A binder at this site on a cupin domain-containing protein from Psychrobacter faced a mixed chemical problem. The surface, built largely from β-strands, offered aliphatic and aromatic side chains to bury, but acidic and basic groups lay among them, and these are costly to strip of water without a polar partner. The binder was a nanobody of 113 residues. Every structure and every effect on binding described here was computed, from a model's assessment of the predicted interface, and none was measured.

The target sequence was: MSSDETQHVVIDTYKDANWQQQGNRNICPLFSDGVEHVSLQRIDAGELLFTETIHGGAEILVVAGELIEGKQVYQQDSWIRLPIDINVQIKAGVEGATIYLKTGHLNHVIGLDIQEA

The starting nanobody was: QVQLQESGGGLVQPGGSLRLSCAASGTSISGNAMGWYRQAPGKERELVASILDEDIALYAESVEGRFTISRDNVKNTLYLQMNSLKPEDTAMYYCRDFPDNSWGQGTQVTVSS

Modelled complex:
Amino acid sequence: MSSDETQHVVIDTYKDANWQQQGNRNICPLFSDGVEHVSLQRIDAGELLFTETIHGGAEILVVAGELIEGKQVYQQDSWIRLPIDINVQIKAGVEGATIYLKTGHLNHVIGLDIQEA
Amino acid sequence: QVQLQESGGGLVQPGGSLRLSCAASGTSISGNAMGWYRQAPGKERELVASILDEDIALYAESVEGRFTISRDNVKNTLYLQMNSLKPEDTAMYYCRDFPDNSWGQGTQVTVSS
């Protein structure tokens, strides 16, 4: 019994529990408080990870496959941290990629919504 | 800058259990994404378990259901509980703090029948 303790959420990235098709991407939402969003995502081969400016930063773990940014290859188990207000051209490699993606978390630190609606 | 030191490795029979510890010093690891990696001789290093937020853990398929990652923020220590160990789990195990890109020196786990 651990009602007062933090519980681990174990997400099986190799099973399809909680995976949802959203557009042309499979997403497994993990957490959101309206500012910060955390998910697992399956990215099809060659697909861009981000199609718009990253306003609140991003943290990425490559769970399977690889990501490519120009000549840089981010193999499985790579950790990538992106700052606020950056445009990047990161895409999944030839076999696609599965990633953990956290966005918006730096808006908590700054105390501002850097992007207005 | 965080400094990490692993312990708890050893020799164990198949089906046995071990708990690895990763004691952190220099700064708090609370809230940091962290992971346990392993490297067997002649193999590439692989991530076997990660704690990516206080409530989110991911596991490699080969260890899912057998390994549990956890963190004690009071003791500033990351743990890996390894159950139902198999000979293929034999490796040097490393703790990593992702934001600081800090690694420990590793602790050897040997599963031998």

Residues are numbered sequentially along each chain, without an antibody numbering scheme. In the starting model, the binder's CDR2 loop laid Leu52, Ile56 and Leu58 against hydrophobic strand residues of the target. Ala33 of CDR1 and Phe98 of CDR3 met the target's Trp79, while framework residues Tyr37 and Leu47 hydrogen-bonded to its Asp77. The binder's Asp53 and Glu64 lay near like charges on the target, Glu36 and Asp12 respectively. Each candidate was made from, and compared with, the best design so far, termed the reference.

The first candidate combined Leu52 to Phe in CDR2 with Pro99 to Ala in CDR3, and was predicted to bind far worse than the reference. Leu52 had rested on the target's Leu61 and Tyr100, whereas Pro99 had only grazed its Arg81. The variant could not be placed reliably on the target. A bulkier side chain or a more flexible CDR3 might have been responsible, but the pair could not distinguish them.

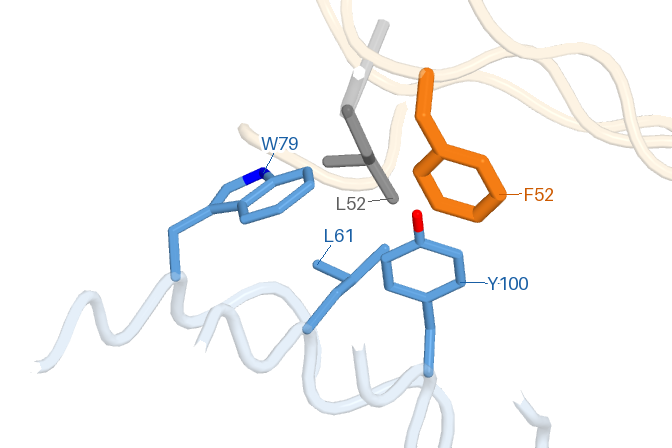
Leu52 to Phe beside the target's Leu61, Trp79 and Tyr100, with the old side chain gray, the new one orange and target residues blue. In every panel, a dashed line is a polar contact in that particular model; a bond that most other predictions lack is treated as absent in the text.

Carrying Arg96 to Val in CDR3, the modelled complex appeared far less stable than the reference and had no dependable pose. Arg96 had made only glancing contact with the target's Asp77 and Trp79, too little to explain so large a loss. A long, positive side chain may nevertheless have suited the neighbourhood of the aspartate.

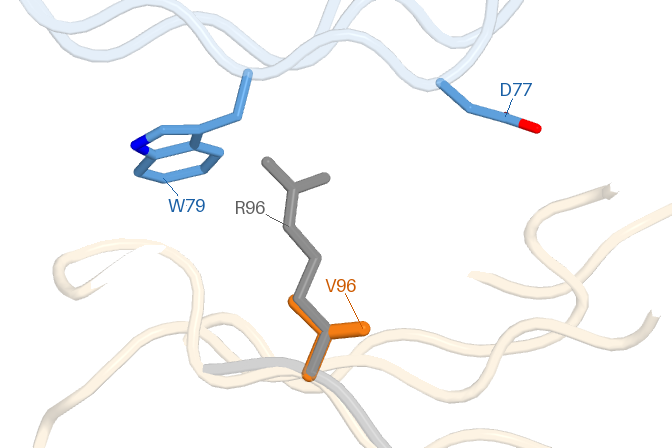
Arg96 to Val, overlaid on the reference pose near the target's Asp77 and Trp79.

The Ile56 to Leu form, edited in CDR2, performed far worse than the reference in the prediction. Ile56 had nestled against the target's Leu30 and Val38, and with leucine no convincing arrangement emerged. Since the two residues are isomers, the result suggested that side-chain shape mattered here as well as hydrophobicity.

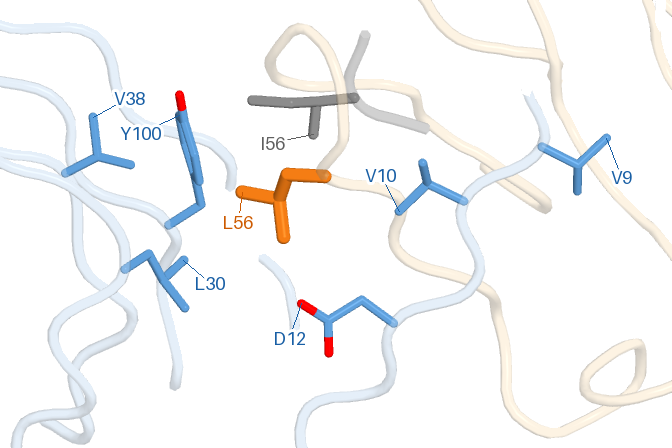
Ile56 to Leu among the target's Val9, Leu30, Val38 and Tyr100.

For Ile56 to Trp, the computed binding outlook was strongly negative. The contacts with the target's Leu30 and Val38 again gave way to an uncertain pose. An indole is much larger than isoleucine and probably fitted poorly against this aliphatic patch.

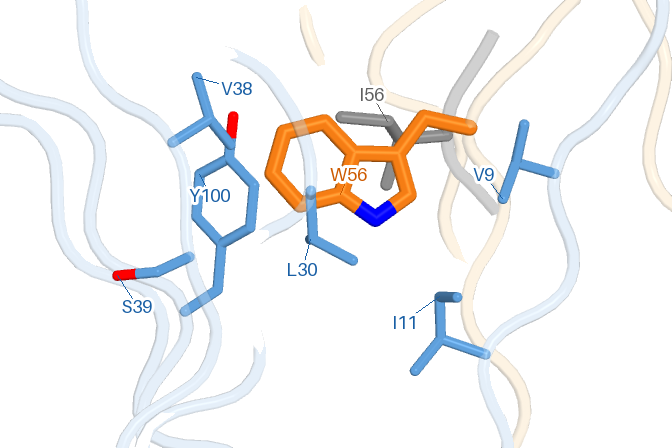
Ile56 to Trp, overlaid on the reference pose near the target's Ile11, Leu30 and Val38.

With Glu54 to His in CDR2, the interface was predicted to be better than that of the reference. The glutamate had had no consistent partner, but histidine lay against the target's Phe31 and hydrogen-bonded to its Glu36. An imidazole plausibly suited both neighbours, offering a flat ring to one and a hydrogen-bond donor to the other. The binder's Asp53 also gained a salt bridge with the target's Lys102, although Leu52 lost a backbone hydrogen bond to the target's Tyr100. This candidate became the reference.

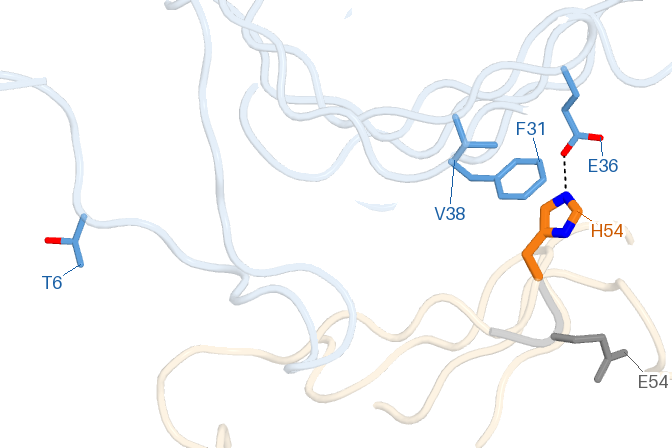
Glu54 to His beside the target's Phe31, Glu36 and Val38.

Next to this reference, the Leu58 to Arg variant was expected to bind far worse. Leu58 had covered the target's Ile11 and Leu40, and the variant found no reliable position. Placing a charged guanidinium group against these nonpolar side chains probably carried a heavy desolvation cost.

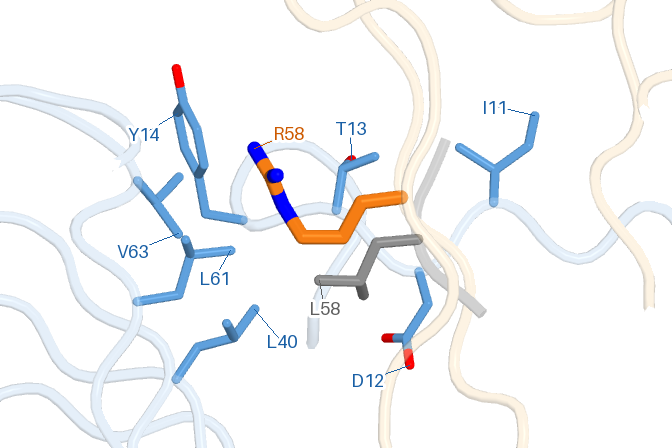
Leu58 to Arg among the target's Ile11, Asp12, Leu40 and Leu61.

Carrying both Leu52 to Gly and His54 to Asn, the complex appeared far less stable in the model. Glycine removed the side chain that had leaned on the target's Tyr100, and asparagine removed the ring that had engaged its Phe31 and Glu36. Either loss could have accounted for the absence of a well-defined pose.

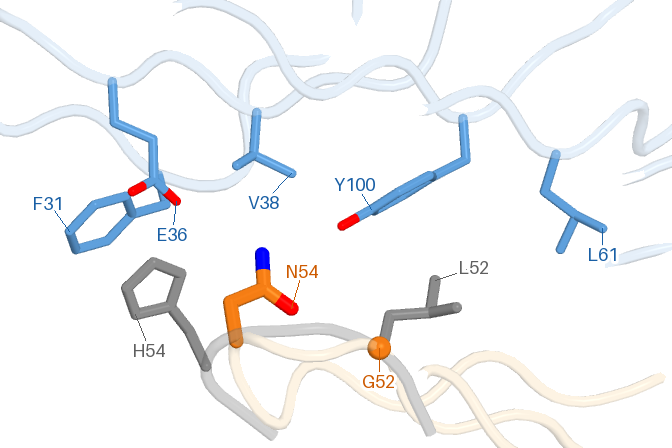
Leu52 to Gly and His54 to Asn, overlaid on the reference pose near the target's Phe31, Glu36, Leu61 and Tyr100.

The form with Asp55 to Asn and Ala57 to Lys, both in CDR2, was predicted to outperform the reference. Position 55 had no lasting contact before or after. Ala57 had merely brushed the target's Val10, Ile11 and Asp12, whereas Lys57 packed against Asp12 and formed a backbone-to-backbone hydrogen bond with it. Both edits made the loop less negative, which may have helped near the target's carboxylates, but neither could be credited alone. Both were carried forward.

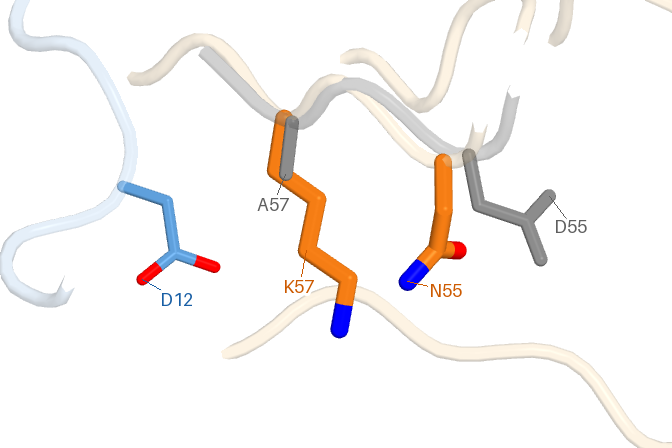
Asp55 to Asn and Ala57 to Lys, shown with the target's Asp12.

The predicted outlook for Phe98 to Tyr was roughly neutral. Both rings lay on the target's Leu61 and Trp79, so the added hydroxyl seemed to be tolerated without benefit. Elsewhere, the binder's Tyr37 and Leu47 lost backbone-mediated hydrogen bonds to the target's Asp77, with no evident net cost. The reference kept phenylalanine.

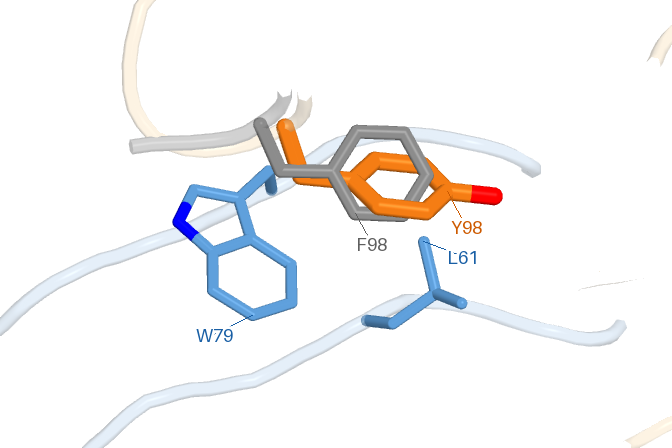
Phe98 to Tyr against the target's Leu61 and Trp79.

When Ile56 to Pro was paired with Pro99 to Ser, the computed interface was worse than that of the reference. Pro56 retained the target's Leu30 but lost Val38, and Ser99 gave up faint contacts with its Trp79 and Arg81. The binder's Asp53 also came close to the target's acidic Glu59. Reduced packing, repulsion and altered loop geometry were all possible contributors.

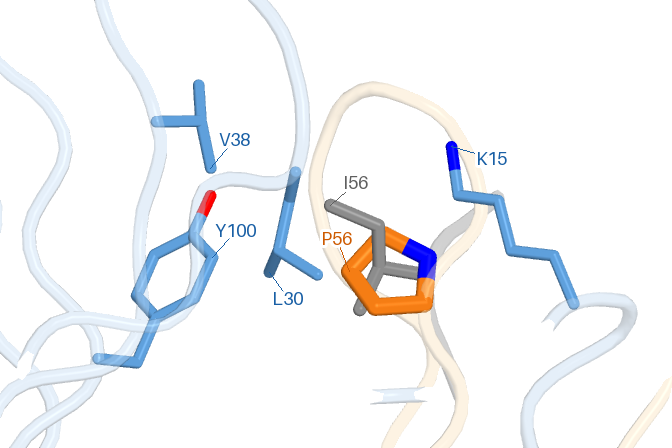
Ile56 to Pro near the target's Lys15, Leu30, Val38 and Tyr100.

Ile56 to Trp, tried again on the current reference, gave a variant predicted to bind worse. This time a pose was obtained, but it had shifted: tryptophan met the target's Ile11 and Leu30 and left Val38. The binder's Leu52 gained the target's Leu61, while Asp53 exchanged one acidic neighbour on the target, Glu36, for another, Glu59. The large ring apparently found room only by displacing the binder.

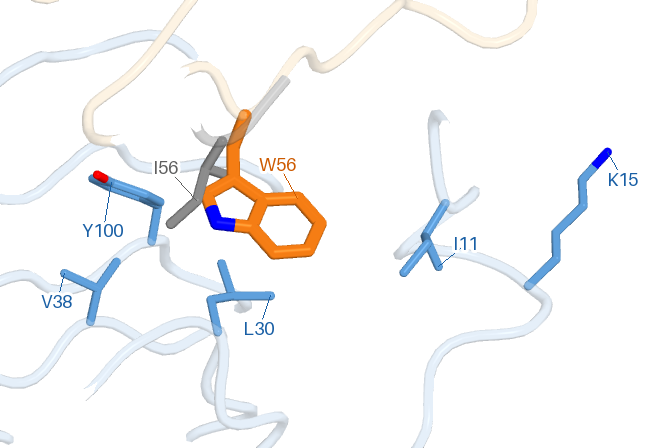
Ile56 to Trp near the target's Ile11, Leu30, Val38 and Tyr100.

With Asp53 to Tyr in CDR2, the modelled complex appeared about as stable as the reference. Aspartate had combined a salt bridge to the target's Lys102 with an unfavourable approach to its Glu36. Tyrosine had neither, instead hydrogen-bonding to the target's Glu59 and packing against Glu59, Trp79 and Lys102. The gains and losses seemed to cancel, and the edit was not retained.

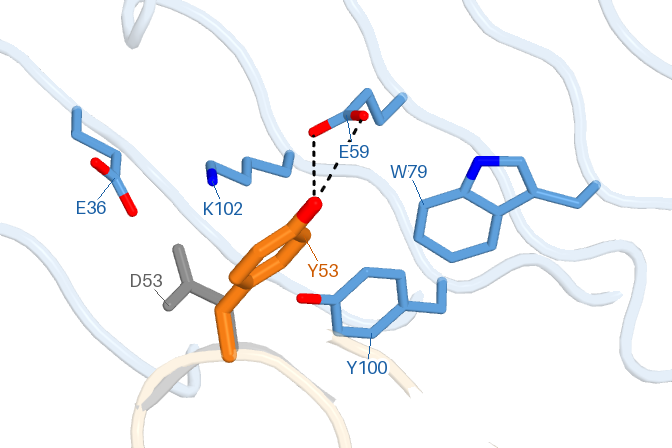
Asp53 to Tyr among the target's Glu36, Glu59, Trp79 and Lys102.

The form combining Lys57 to Pro with Phe98 to Arg fared far worse in the prediction, and its placement was uncertain. Proline lacks the backbone NH that may have served Lys57 in bonding to the target's Asp12. Arginine put a charge where an aromatic ring had covered the target's Leu61 and Trp79. The two effects could not be separated.

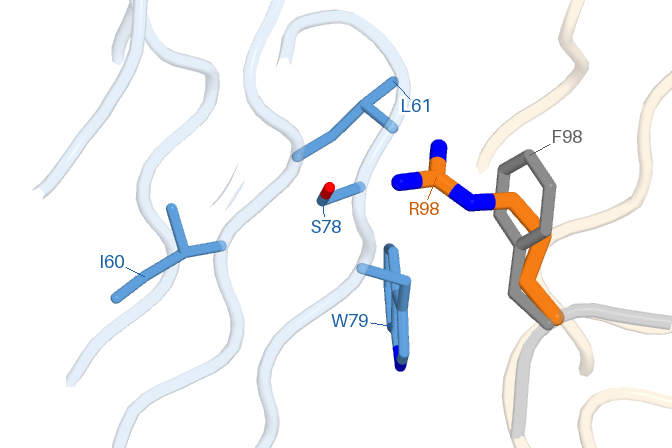
Phe98 to Arg, overlaid on the reference pose near the target's Leu61 and Trp79.

For Leu58 to Ser together with Arg96 to Tyr, the computed outlook was sharply negative, with no trustworthy pose. Serine was probably too small and polar to replace leucine, which in this reference touched the target's Val9 and Ile11. Tyrosine removed the positive charge near the target's Asp77. Both positions had already proved sensitive to single edits, so either could have been responsible.

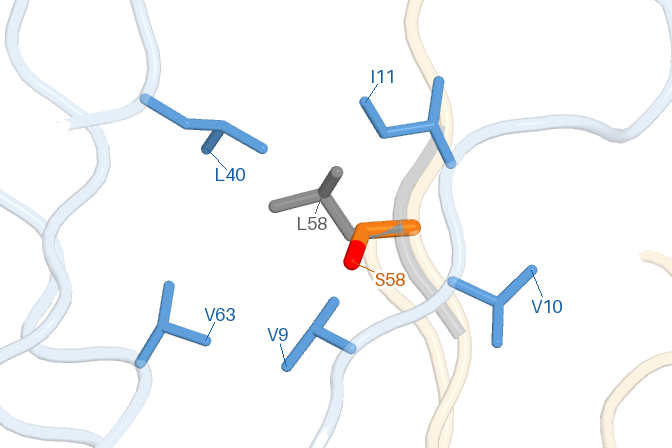
Leu58 to Ser, overlaid on the reference pose near the target's Val9, Ile11 and Leu40.

With Leu52 to Phe alone, the interface was predicted to be better than that of the reference. Leucine had been reaching only the target's Tyr100, whereas the broader phenyl ring spanned both Leu61 and Tyr100. The binder's Tyr37 moved its hydrogen bond from the backbone of the target's Asp77 to the side chain, and Leu47 lost its hydrogen bond to Asp77 and its contact with Leu61. The contrast with the first candidate could have reflected the absence of Pro99 to Ala or the intervening CDR2 edits. This candidate became the reference.

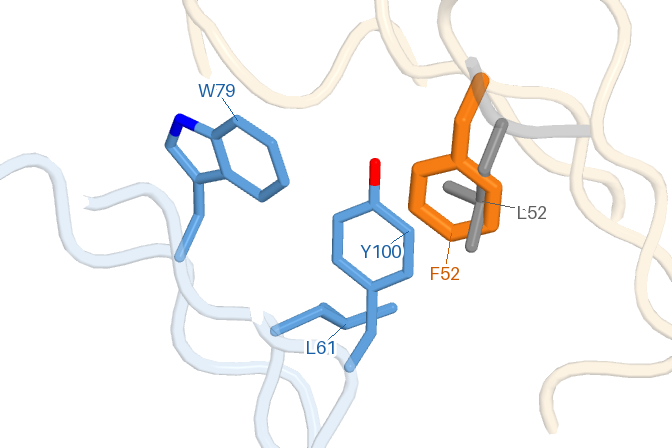
Leu52 to Phe beside the target's Leu61, Trp79 and Tyr100.

The variant with Ile56 to Val and Arg96 to Gly was expected to bind worse than the new reference. The shorter valine kept the target's Leu30 but no longer reached Val38. Arg96 had by now been hydrogen-bonding to the backbone of the target's Asp77, a bond that glycine did not replace, and the binder's Tyr37 lost its hold on Asp77 too. New packing by the binder's Leu47 and Leu58 apparently did not offset the combined losses.

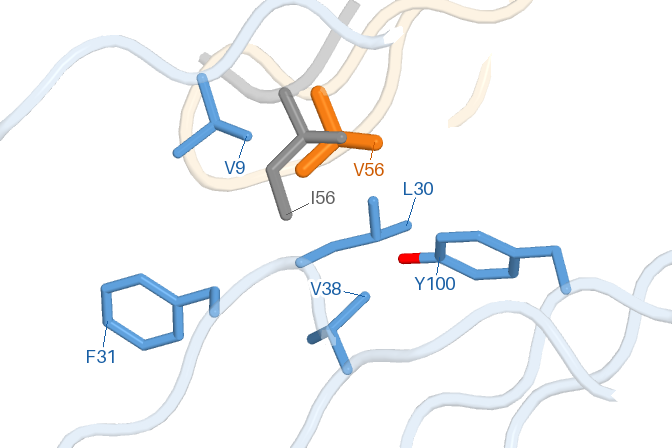
Ile56 to Val near the target's Leu30, Phe31 and Val38.

Carrying Ser28 to Thr in CDR1, the predicted complex appeared about as stable as the reference. Neither residue made sustained contact with the target, so the extra methyl group presumably had nothing to act on. The reference was unchanged.

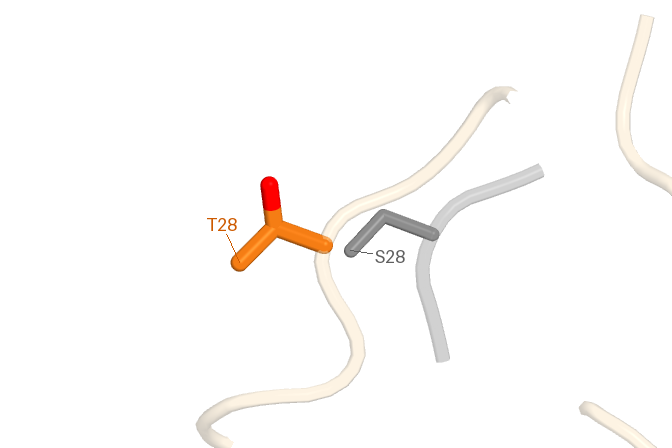
Ser28 to Thr, with no target residue close enough to be drawn.

The form with His54 to Leu and Leu58 to Ser was predicted to perform far worse, and could not be positioned with confidence. Leucine at position 54 could not reproduce the histidine's hydrogen bond to the target's Glu36. Serine at position 58 withdrew nonpolar surface from the target's Ile11, Thr13 and Leu40. The share due to each edit remained unresolved.

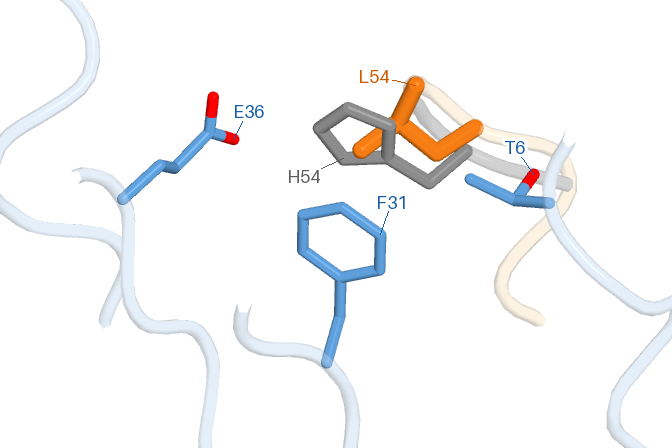
His54 to Leu, overlaid on the reference pose near the target's Thr6, Phe31 and Glu36.

The best design overall thus carried Leu52 to Phe, Glu54 to His, Asp55 to Asn and Ala57 to Lys, all within CDR2. Its interface was modelled with confidence, and it was predicted to bind far better than the starting nanobody.

Its sequence was: QVQLQESGGGLVQPGGSLRLSCAASGTSISGNAMGWYRQAPGKERELVASIFDHNIKLYAESVEGRFTISRDNVKNTLYLQMNSLKPEDTAMYYCRDFPDNSWGQGTQVTVSS

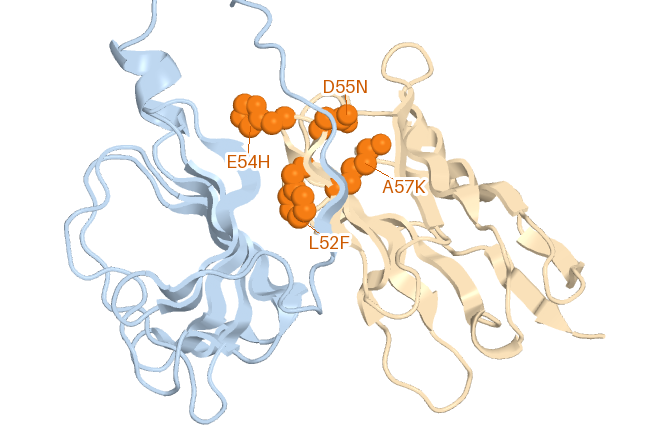
The final complex, with the target pale blue, the binder pale orange and the side chains that differ from the start as orange spheres.

Taken together, the predictions favoured a closely fitted hydrophobic CDR2: phenylalanine at binder position 52 over the target's Leu61 and Tyr100, isoleucine at 56 against its Leu30 and Val38, and leucine at 58 against its Ile11 and Leu40. Beside these, they favoured histidine at 54, serving both Phe31 and Glu36 of the target. Asn55 and Lys57 were supported only as a pair, and the lysine's contact with the target's Asp12 was not among the steady contacts of the final model. Outside CDR2, the preferred arrangement had Ala33 and an aromatic residue at 98 on the target's Trp79, with Tyr37 and Arg96 hydrogen-bonded to its Asp77. Position 53 accepted either aspartate or tyrosine beside the target's Lys102.

The predictions argued against making position 56 larger, smaller or differently branched, against charged or small polar residues at 58, and against replacing Arg96. Removing the side chain at 52, losing the imidazole at 54, placing proline at 57 or a charge at 98, and altering Pro99 also warranted caution, although each was tested only alongside another edit.